Target, a bacterial DUF1285 domain-containing protein: MTEEQQWSFPLSEGELLPCGIVIDREGDWYYQGSRMHRADIVSHLCQHLGRDESSGLYIIQMGKQRCYLEVEDTPLVITGVLHTAEREGDKPEQLLLAIKHLETRESLDPESLWIGEQNVLYCRVMEGGIPARFLRPAYYQLAEFIQEDKEQNRFYLSLGGKRFYIGINPG

Starting design, a 63-residue minibinder: SEEEVRRLAEKLIKELIEKAKREGMEKLFEATEKNKRRYEAGEDLEGVLMMLIINYHKAFPGQ

Predicted complex (target, then binder):
């Protein structure tokens, strides 16, 4: 590798190249093994998360530049859940998600919920394109709205007077 | 937003130039000046920002 390439990120010419970034199970970002500490950088990268359809890899796409990430579980994690009740009928009840590294909260899509191994809860965010793991505090907050249907032996989210049954497959 | 892209890009350019001057890193200085010209031209601002971010982490390992 030339010294010129060391200080410039070469344009992709067909192959999807690695970013050199790993996202661990807690949603922390590492560049070549070192923790990425700049919140402004990590937040901006998170806003450009996507998935390459042909490879199934998660990527960062910024303008004409793109690269793939290594992701241990999910590229995003849910750190908190806030219940909002719109009792006047203009909006349905919502569960707002706090997503690590992102300032904007996003409403949970109840149909995107699933239960993975060891009863870890997941959903999809960013217009249904990106899976997110519920970290333990957010899991307990969400569980306040989860009930068991003993006749069907299934769990469901109770929200807005509706039941949203929780599957085992990514929604 | 474009404002956030420009703000972050300008911050990174400044930090990289200061690092390069402080430590005599001629190749980093040249690469950053090239990226600065692309930034000023306004073509592919997000792509320029991505290159600055990668170079930042190469120049400041462990940060």
């Amino acid at each position: 590798m030339t010294e010129e390439q060391q200080w410039s990120f070469p344009l992709s010419e067909g192959e999807l190249l690695p970013c050199g970034i790993v996202i661990d199970r807690e949603g922390d970002w590492y560049y070549q093994g070192s923790r990425m500490h700049r919140a402004d950088i990590v937040s901006h990268l998170c806003q450009h998360l996507g998935r390459d359809e042909s490879s199934g890899l998660y990527i960062i796409q910024m303008g004409k530049q793109r690269c793939y990430l290594e992701v241990e579980d999910t590229p995003l994690v849910i750190t908190g859940v806030l219940h909002t009740a719109e009792r006047e009928g203009d909006k349905p009840e919502q569960l707002l998600l706090a997503i690590k590294h992102l300032e904007t909260r996003e409403s949970l899509d109840p149909e995107s919920l699933w239960i993975g191994e060891q009863n870890v809860l997941y959903c999809r965010v960013m217009e249904g394109g990106i899976p997110a793991r519920f970290l333990r505090p957010a899991y307990y907050q969400l569980a306040e709205f989860i009930q068991e249907d003993k006749e069907q032996n299934r769990f469901y989210l109770s929200l807005g007077g509706k039941r949203f049954y929780i599957g085992i497959n990514p929604g | 937003s474009e404002e956030e892209v420009r703000r972050l890009a300008e911050k990174l350019i400044k930090e990289l130039i200061e690092k390069a001057k402080r430590e005599g890193m001629e190749k980093l200085f040249e690469a950053t000046e090239k990226n600065k010209r692309r930034y000023e031209a306004g073509e592919d601002l997000e792509g320029v920002l991505m290159m600055l971010i990668i170079n930042y982490h190469k120049a400041f390992p462990g940060q």

The site has a hydrophobic stretch formed by target Ile41, Leu45, Ile60 and Met62, with polar Arg38, Asp40 and His44 alongside and an aromatic group in Trp7, Phe9 and Tyr31. The binder lays helix 3 across this surface, with helix 1 near target Asp40 and helix 2 near target Trp7. Every structure and outcome here comes from calculation, and none from experiment. Each trial is compared with the reference, the best design so far.

## Trial 1: position 59

With A59R, predicted affinity falls. Binder Ala59 in helix 3 rests against target Trp7, as does the arginine, but binder Met25 loses that ring and binder Asp44 loses its hydrogen bond to the target Lys64 backbone. The long, charged side chain may disturb how the binder sits.

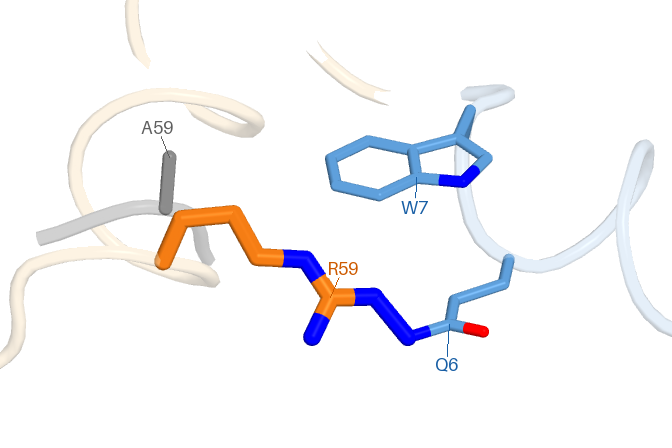
A59R beside target Gln6 and Trp7, with the old side chain gray, the new one orange and target residues blue. The close-ups each come from a single predicted structure, whose polar contacts are dashed; the text follows the consensus of the predictions, so the two can differ.

## Trial 2: positions 28 and 56

L28Q+Y56A is strongly disfavored by the calculation. In helix 2, glutamine gives up the leucine's packing against target Trp7. In helix 3, alanine cannot make the tyrosine's hydrogen bond to target Arg38 and hardly reaches target Ile41. The binder shifts, and either change could be responsible.

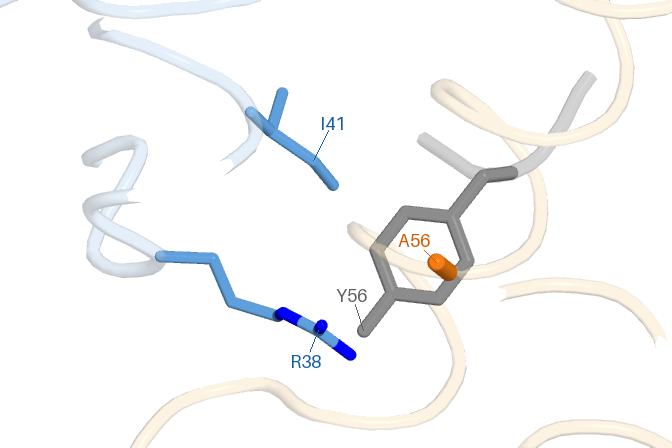
Y56A with target Arg38 and Ile41.

## Trial 3: positions 44 and 56

D44E+Y56N makes predicted affinity fall sharply. In the reference, binder loop residue Asp44 hydrogen-bonds to the target Lys64 backbone, while binder Tyr56 covers target Arg38 and Ile41. The variant cannot be placed reliably, so there are no new contacts to interpret.

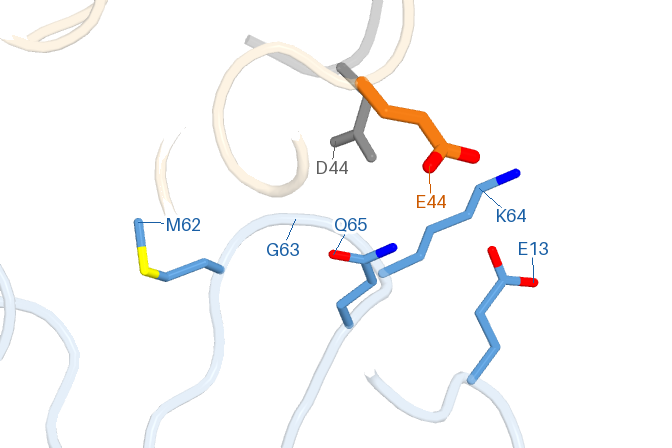
D44E near target Met62, Gly63, Lys64 and Gln65.

## Trial 4: position 8

After L8N, predicted affinity falls steeply. Binder Leu8 in helix 1 lies against target Asp40, Ile41 and His44, whereas asparagine only grazes His44. The salt bridge from binder Lys11 to target Asp40 and the hydrogen bond from binder Glu46 to target His44 also go, suggesting that leucine's packing supports these polar pairs.

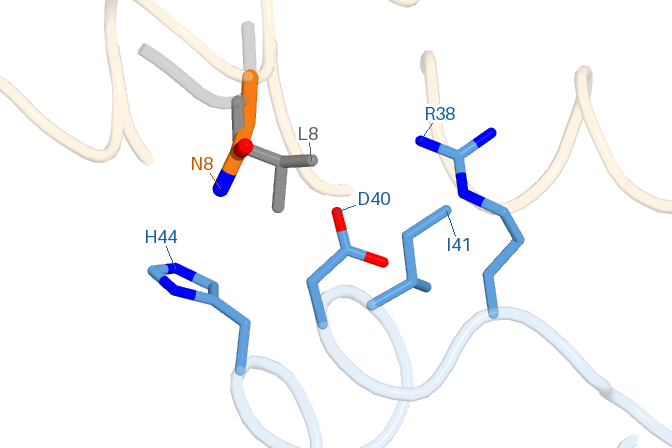
L8N with target Arg38, Asp40, Ile41 and His44.

## Trial 5: position 28

The calculation disfavors L28T. Threonine, shorter and more polar than leucine, keeps no stable contact with the target. Binder Met25, Ala31 and Asn55 also stop packing against target Trp7, so binder Leu28 probably helps organize the cluster around that ring.

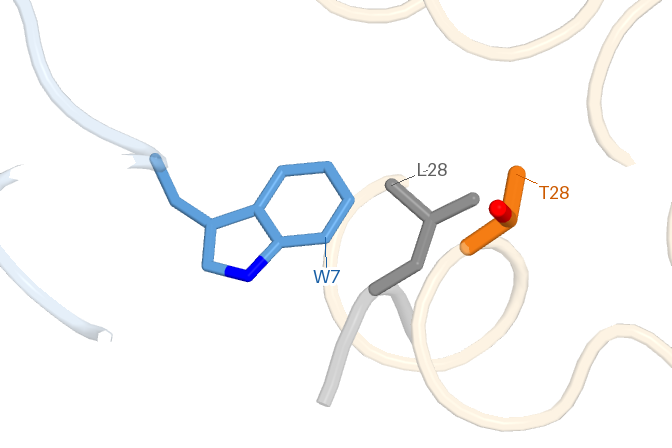
L28T next to target Trp7.

## Trial 6: positions 27 and 50

With K27A+M50L, predicted affinity rises. Binder Ala27 in helix 2 touches target Glu3, as the lysine did. In helix 3, binder Leu50 retains target Met62 and Gln65 but here lacks the methionine's reach to target Ile60, Arg66 and Cys67. The contacts do not explain the gain, and neither change can be credited alone. Both enter the reference.

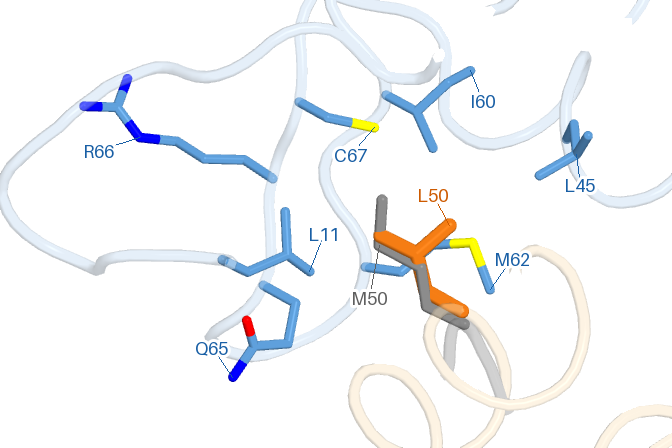
M50L among target Ile60, Met62, Gln65, Arg66 and Cys67.

## Trial 7: positions 12 and 46

L12F+E46D is disfavored by the calculation. Binder Phe12 in helix 1 gains packing against target Ile41, but binder Leu8 loses it, and that helix's salt bridges to target Asp40 and Arg38 break. In helix 3, the shorter Asp46 keeps target Met62 without the glutamate's hydrogen bonds to target His44 and His48. Crowding and lost reach may both contribute.

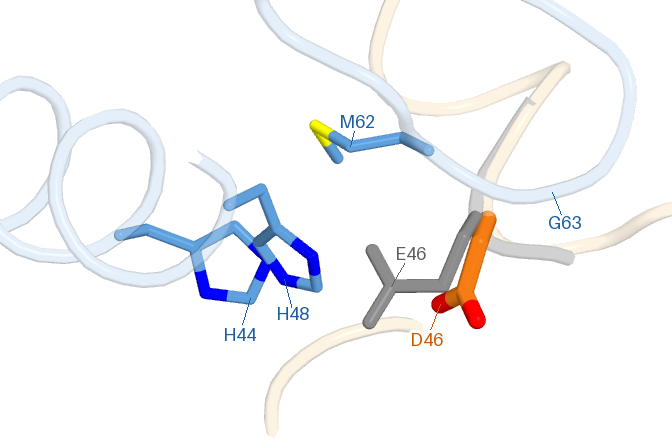
E46D with target His44, His48 and Met62.

## Trial 8: position 56

Y56H brings a large fall in predicted affinity. The binder's histidine only brushes target Arg38, losing the tyrosine's hydrogen bond to it and the packing against target Ile41. A smaller aromatic ring apparently cannot span the gap, which fits the earlier pairs containing alanine or asparagine here.

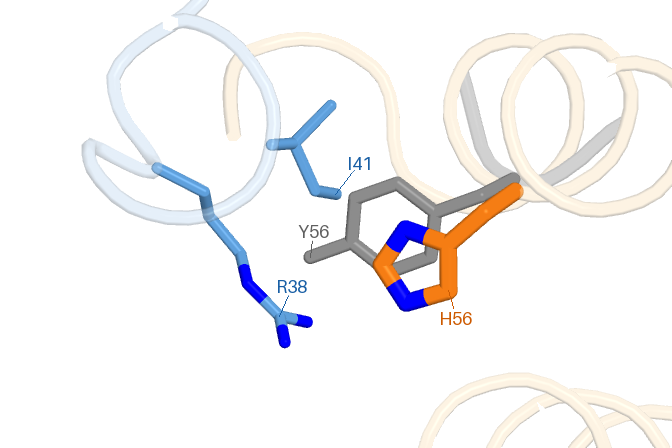
Y56H beside target Arg38 and Ile41.

## Trial 9: positions 44 and 46

The calculation strongly disfavors D44Q+E46I. The binder loses two carboxylates, one bonded to the target Lys64 backbone and the other to target His44 and His48. No dependable model of the complex emerges, leaving the cost of each change unknown.

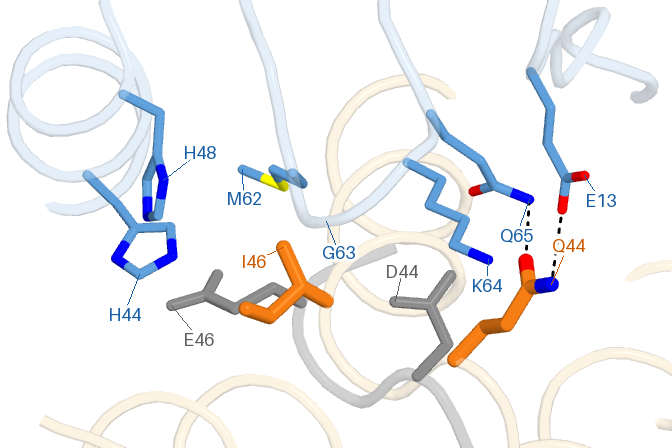
E46I and D44Q near target His44, His48, Met62 and Lys64.

## Trial 10: positions 8 and 28

With L8Q+L28K, predicted affinity falls far below the reference. Binder Gln8 keeps target His44 but loses Ile41, and binder Lys28 leaves target Trp7. Binder Lys11 no longer pairs with target Asp40, which now has the like-charged binder Glu15 nearby. As in the single changes, polar residues seem poor substitutes for these leucines.

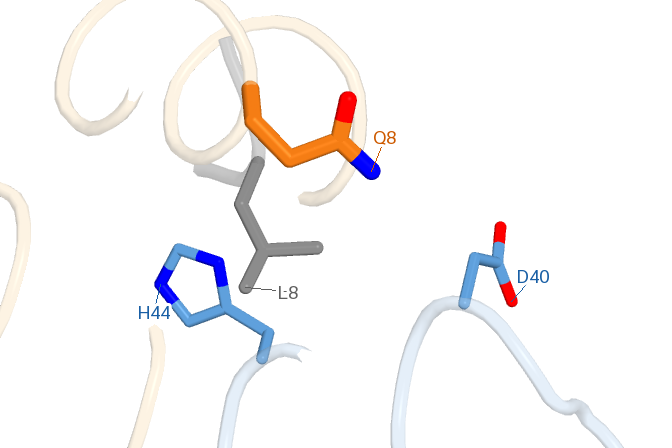
L8Q with target Asp40 and His44, the old binder overlaid on the new pose.

## Trial 11: position 57

H57V is favored by the calculation and joins the reference. Binder His57 in helix 3 touches target Tyr31, Met36 and Ile41; valine keeps only Tyr31. Binder Leu8 meanwhile trades target Ile41 for Asp40. A compact nonpolar group may suit this hydrophobic spot better than a polar imidazole, though the contacts alone do not show why.

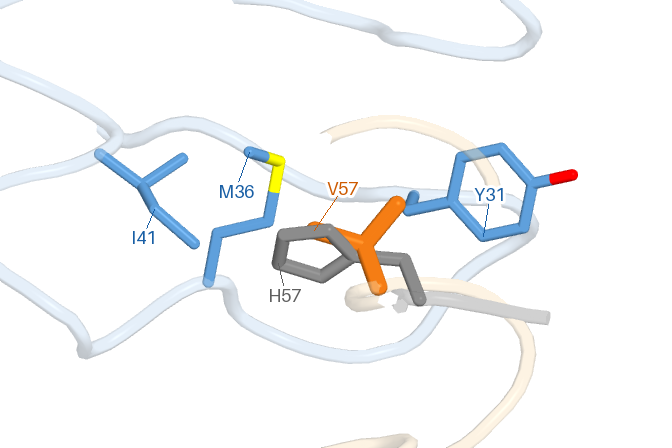
H57V with target Tyr31, Met36 and Ile41.

## Trial 12: positions 46 and 53

For E46F+I53V, predicted affinity falls sharply. Phenylalanine cannot supply binder Glu46's hydrogen bond to target His44, and valine shortens binder Ile53, which meets target Ile41 and Leu45 from helix 3. The variant's placement is too uncertain to show what happens at either position.

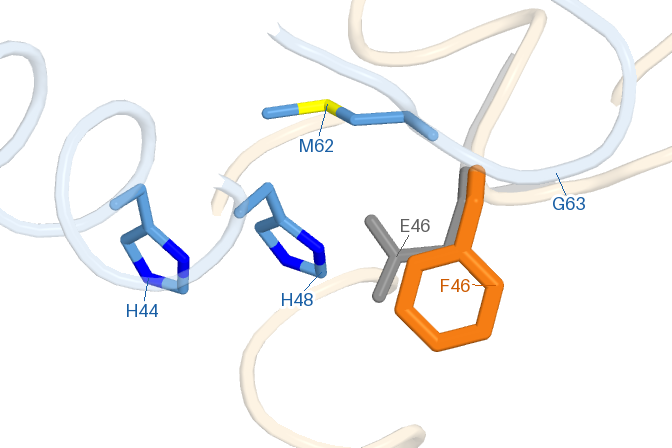
E46F near target His44, His48 and Met62.

## Trial 13: positions 44 and 49

D44L+L49F is heavily disfavored by the calculation. Binder Leu44 lets go of target Gly63 and Lys64, including the backbone hydrogen bond. In helix 3, binder Phe49 retains the leucine's contact with target His44 but not Met62. Both losses involve the same short target segment, which may explain the size of the effect.

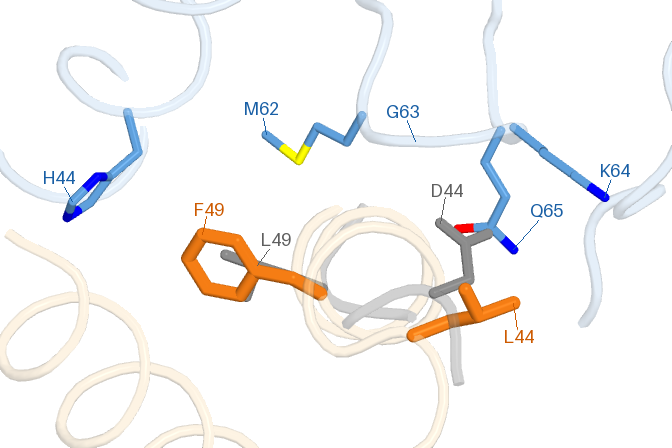
L49F and D44L with target His44, Met62, Gly63 and Lys64.

## Trial 14: positions 50 and 55

L50T+N55H produces a steep fall in predicted affinity. In the current reference, binder Leu50 touches target Phe9, Ile60, Met62 and Gln65; threonine keeps only Met62, and binder Asp44 loses its hydrogen bond. Binder His55 preserves the asparagine's bond to the target Trp7 backbone but not its packing. Lost packing at either position could be the cause.

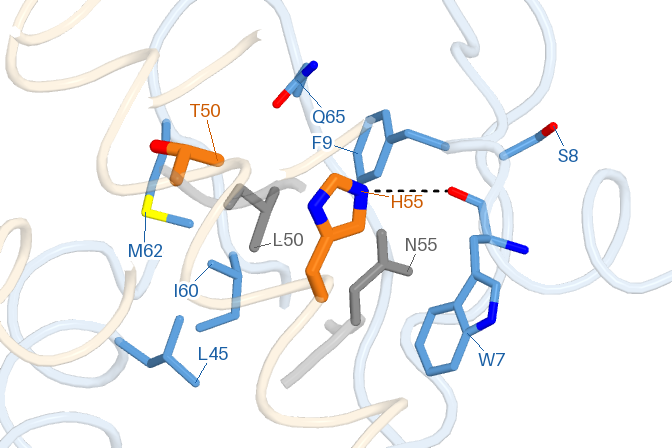
L50T and N55H with target Trp7, Phe9, Ile60 and Met62.

## Trial 15: position 55

N55F leaves predicted affinity about the same, and the reference stands. The binder's phenylalanine still lies against target Trp7 but cannot hydrogen-bond to its backbone. The salt bridge between binder Lys34 and target Glu4 also disappears. Aromatic packing may offset what is lost.

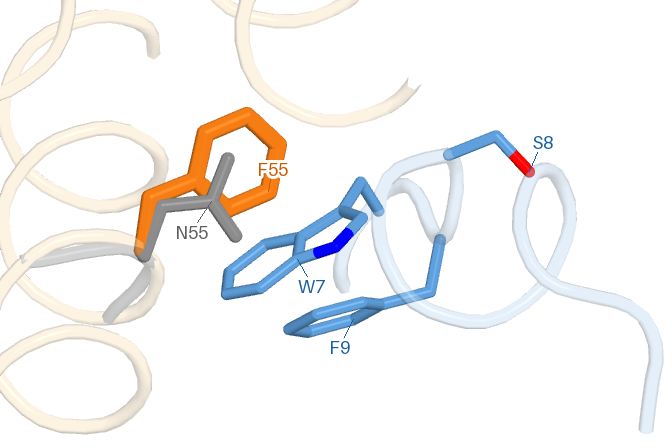
N55F beside target Trp7, Ser8 and Phe9.

## Trial 16: position 46

With E46L, predicted affinity falls. Binder Leu46 nestles against target His48 and Met62 but lacks the glutamate's hydrogen bond to target His44. Added nonpolar contact apparently does not replace that bond, consistent with the pairs that put aspartate, isoleucine or phenylalanine here.

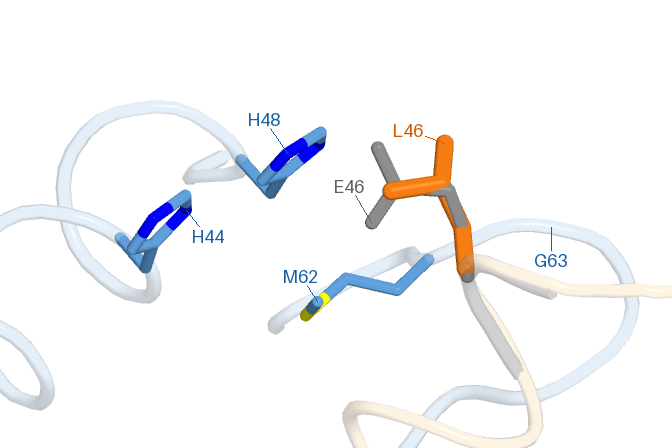
E46L with target His44, His48 and Met62.

## Trial 17: position 50

The calculation strongly disfavors L50D. Binder Asp50 keeps target Met62 and hydrogen-bonds to target His44, but leaves target Phe9, Ile60 and Gln65. The binder moves, and its Asp44 loses the bond to target Lys64. The cost of burying a charge in a hydrophobic patch probably drives the rearrangement.

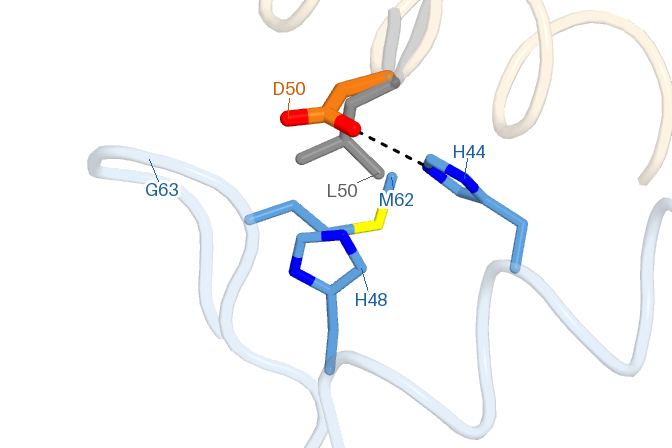
L50D near target His44, His48 and Met62, the old binder overlaid on the new pose.

## Trial 18: position 34

After K34E, predicted affinity is essentially unchanged, and the change is not kept. Binder Lys34 in helix 2 forms a salt bridge with target Glu4, while glutamate finds no lasting partner. Since even charge reversal is tolerated, this pair seems to contribute little.

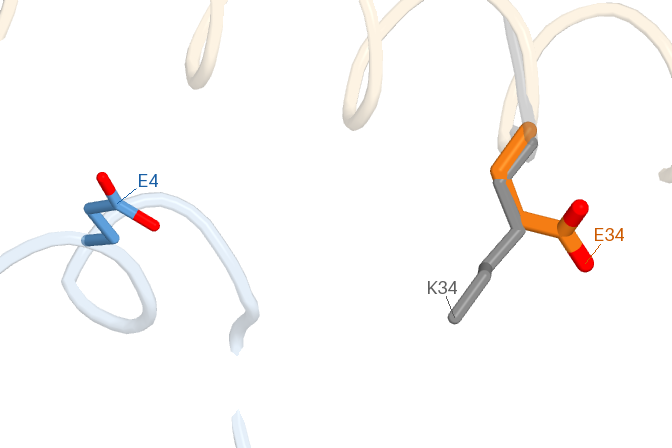
K34E with target Glu4.

## What the predictions favor

The best design carries K27A+M50L+H57V, with a confidently modelled interface and predicted affinity far above the start: SEEEVRRLAEKLIKELIEKAKREGMEALFEATEKNKRRYEAGEDLEGVLLMLIINYVKAFPGQ

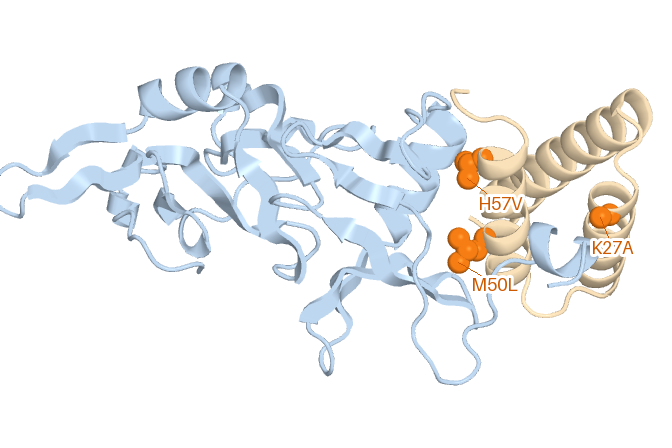
The final complex, with the target pale blue, the binder pale orange and side chains that differ from the start as orange spheres.

The predictions favor aliphatic side chains on the target's hydrophobic surfaces: binder Leu50 against target Phe9, Ile60 and Met62, binder Val57 against target Tyr31, and binder Leu28 against target Trp7. Leucine is likewise preferred at binder position 8, beside target His44. More contacts are not necessarily better, as the valine shows.

Among polar contacts, the calculation favors binder Tyr56 reaching target Arg38 and binder Glu46 reaching target His44. Binder Asp44, Leu49 and Ile53 also look worth keeping, although they are changed only in pairs. Binder position 34 tolerates charge reversal, and position 55 accepts phenylalanine.

The changes to avoid, by these predictions, are polar or charged residues at binder positions 8, 28 and 50, smaller side chains at 56, loss of the glutamate at 46, and arginine in place of the small Ala59.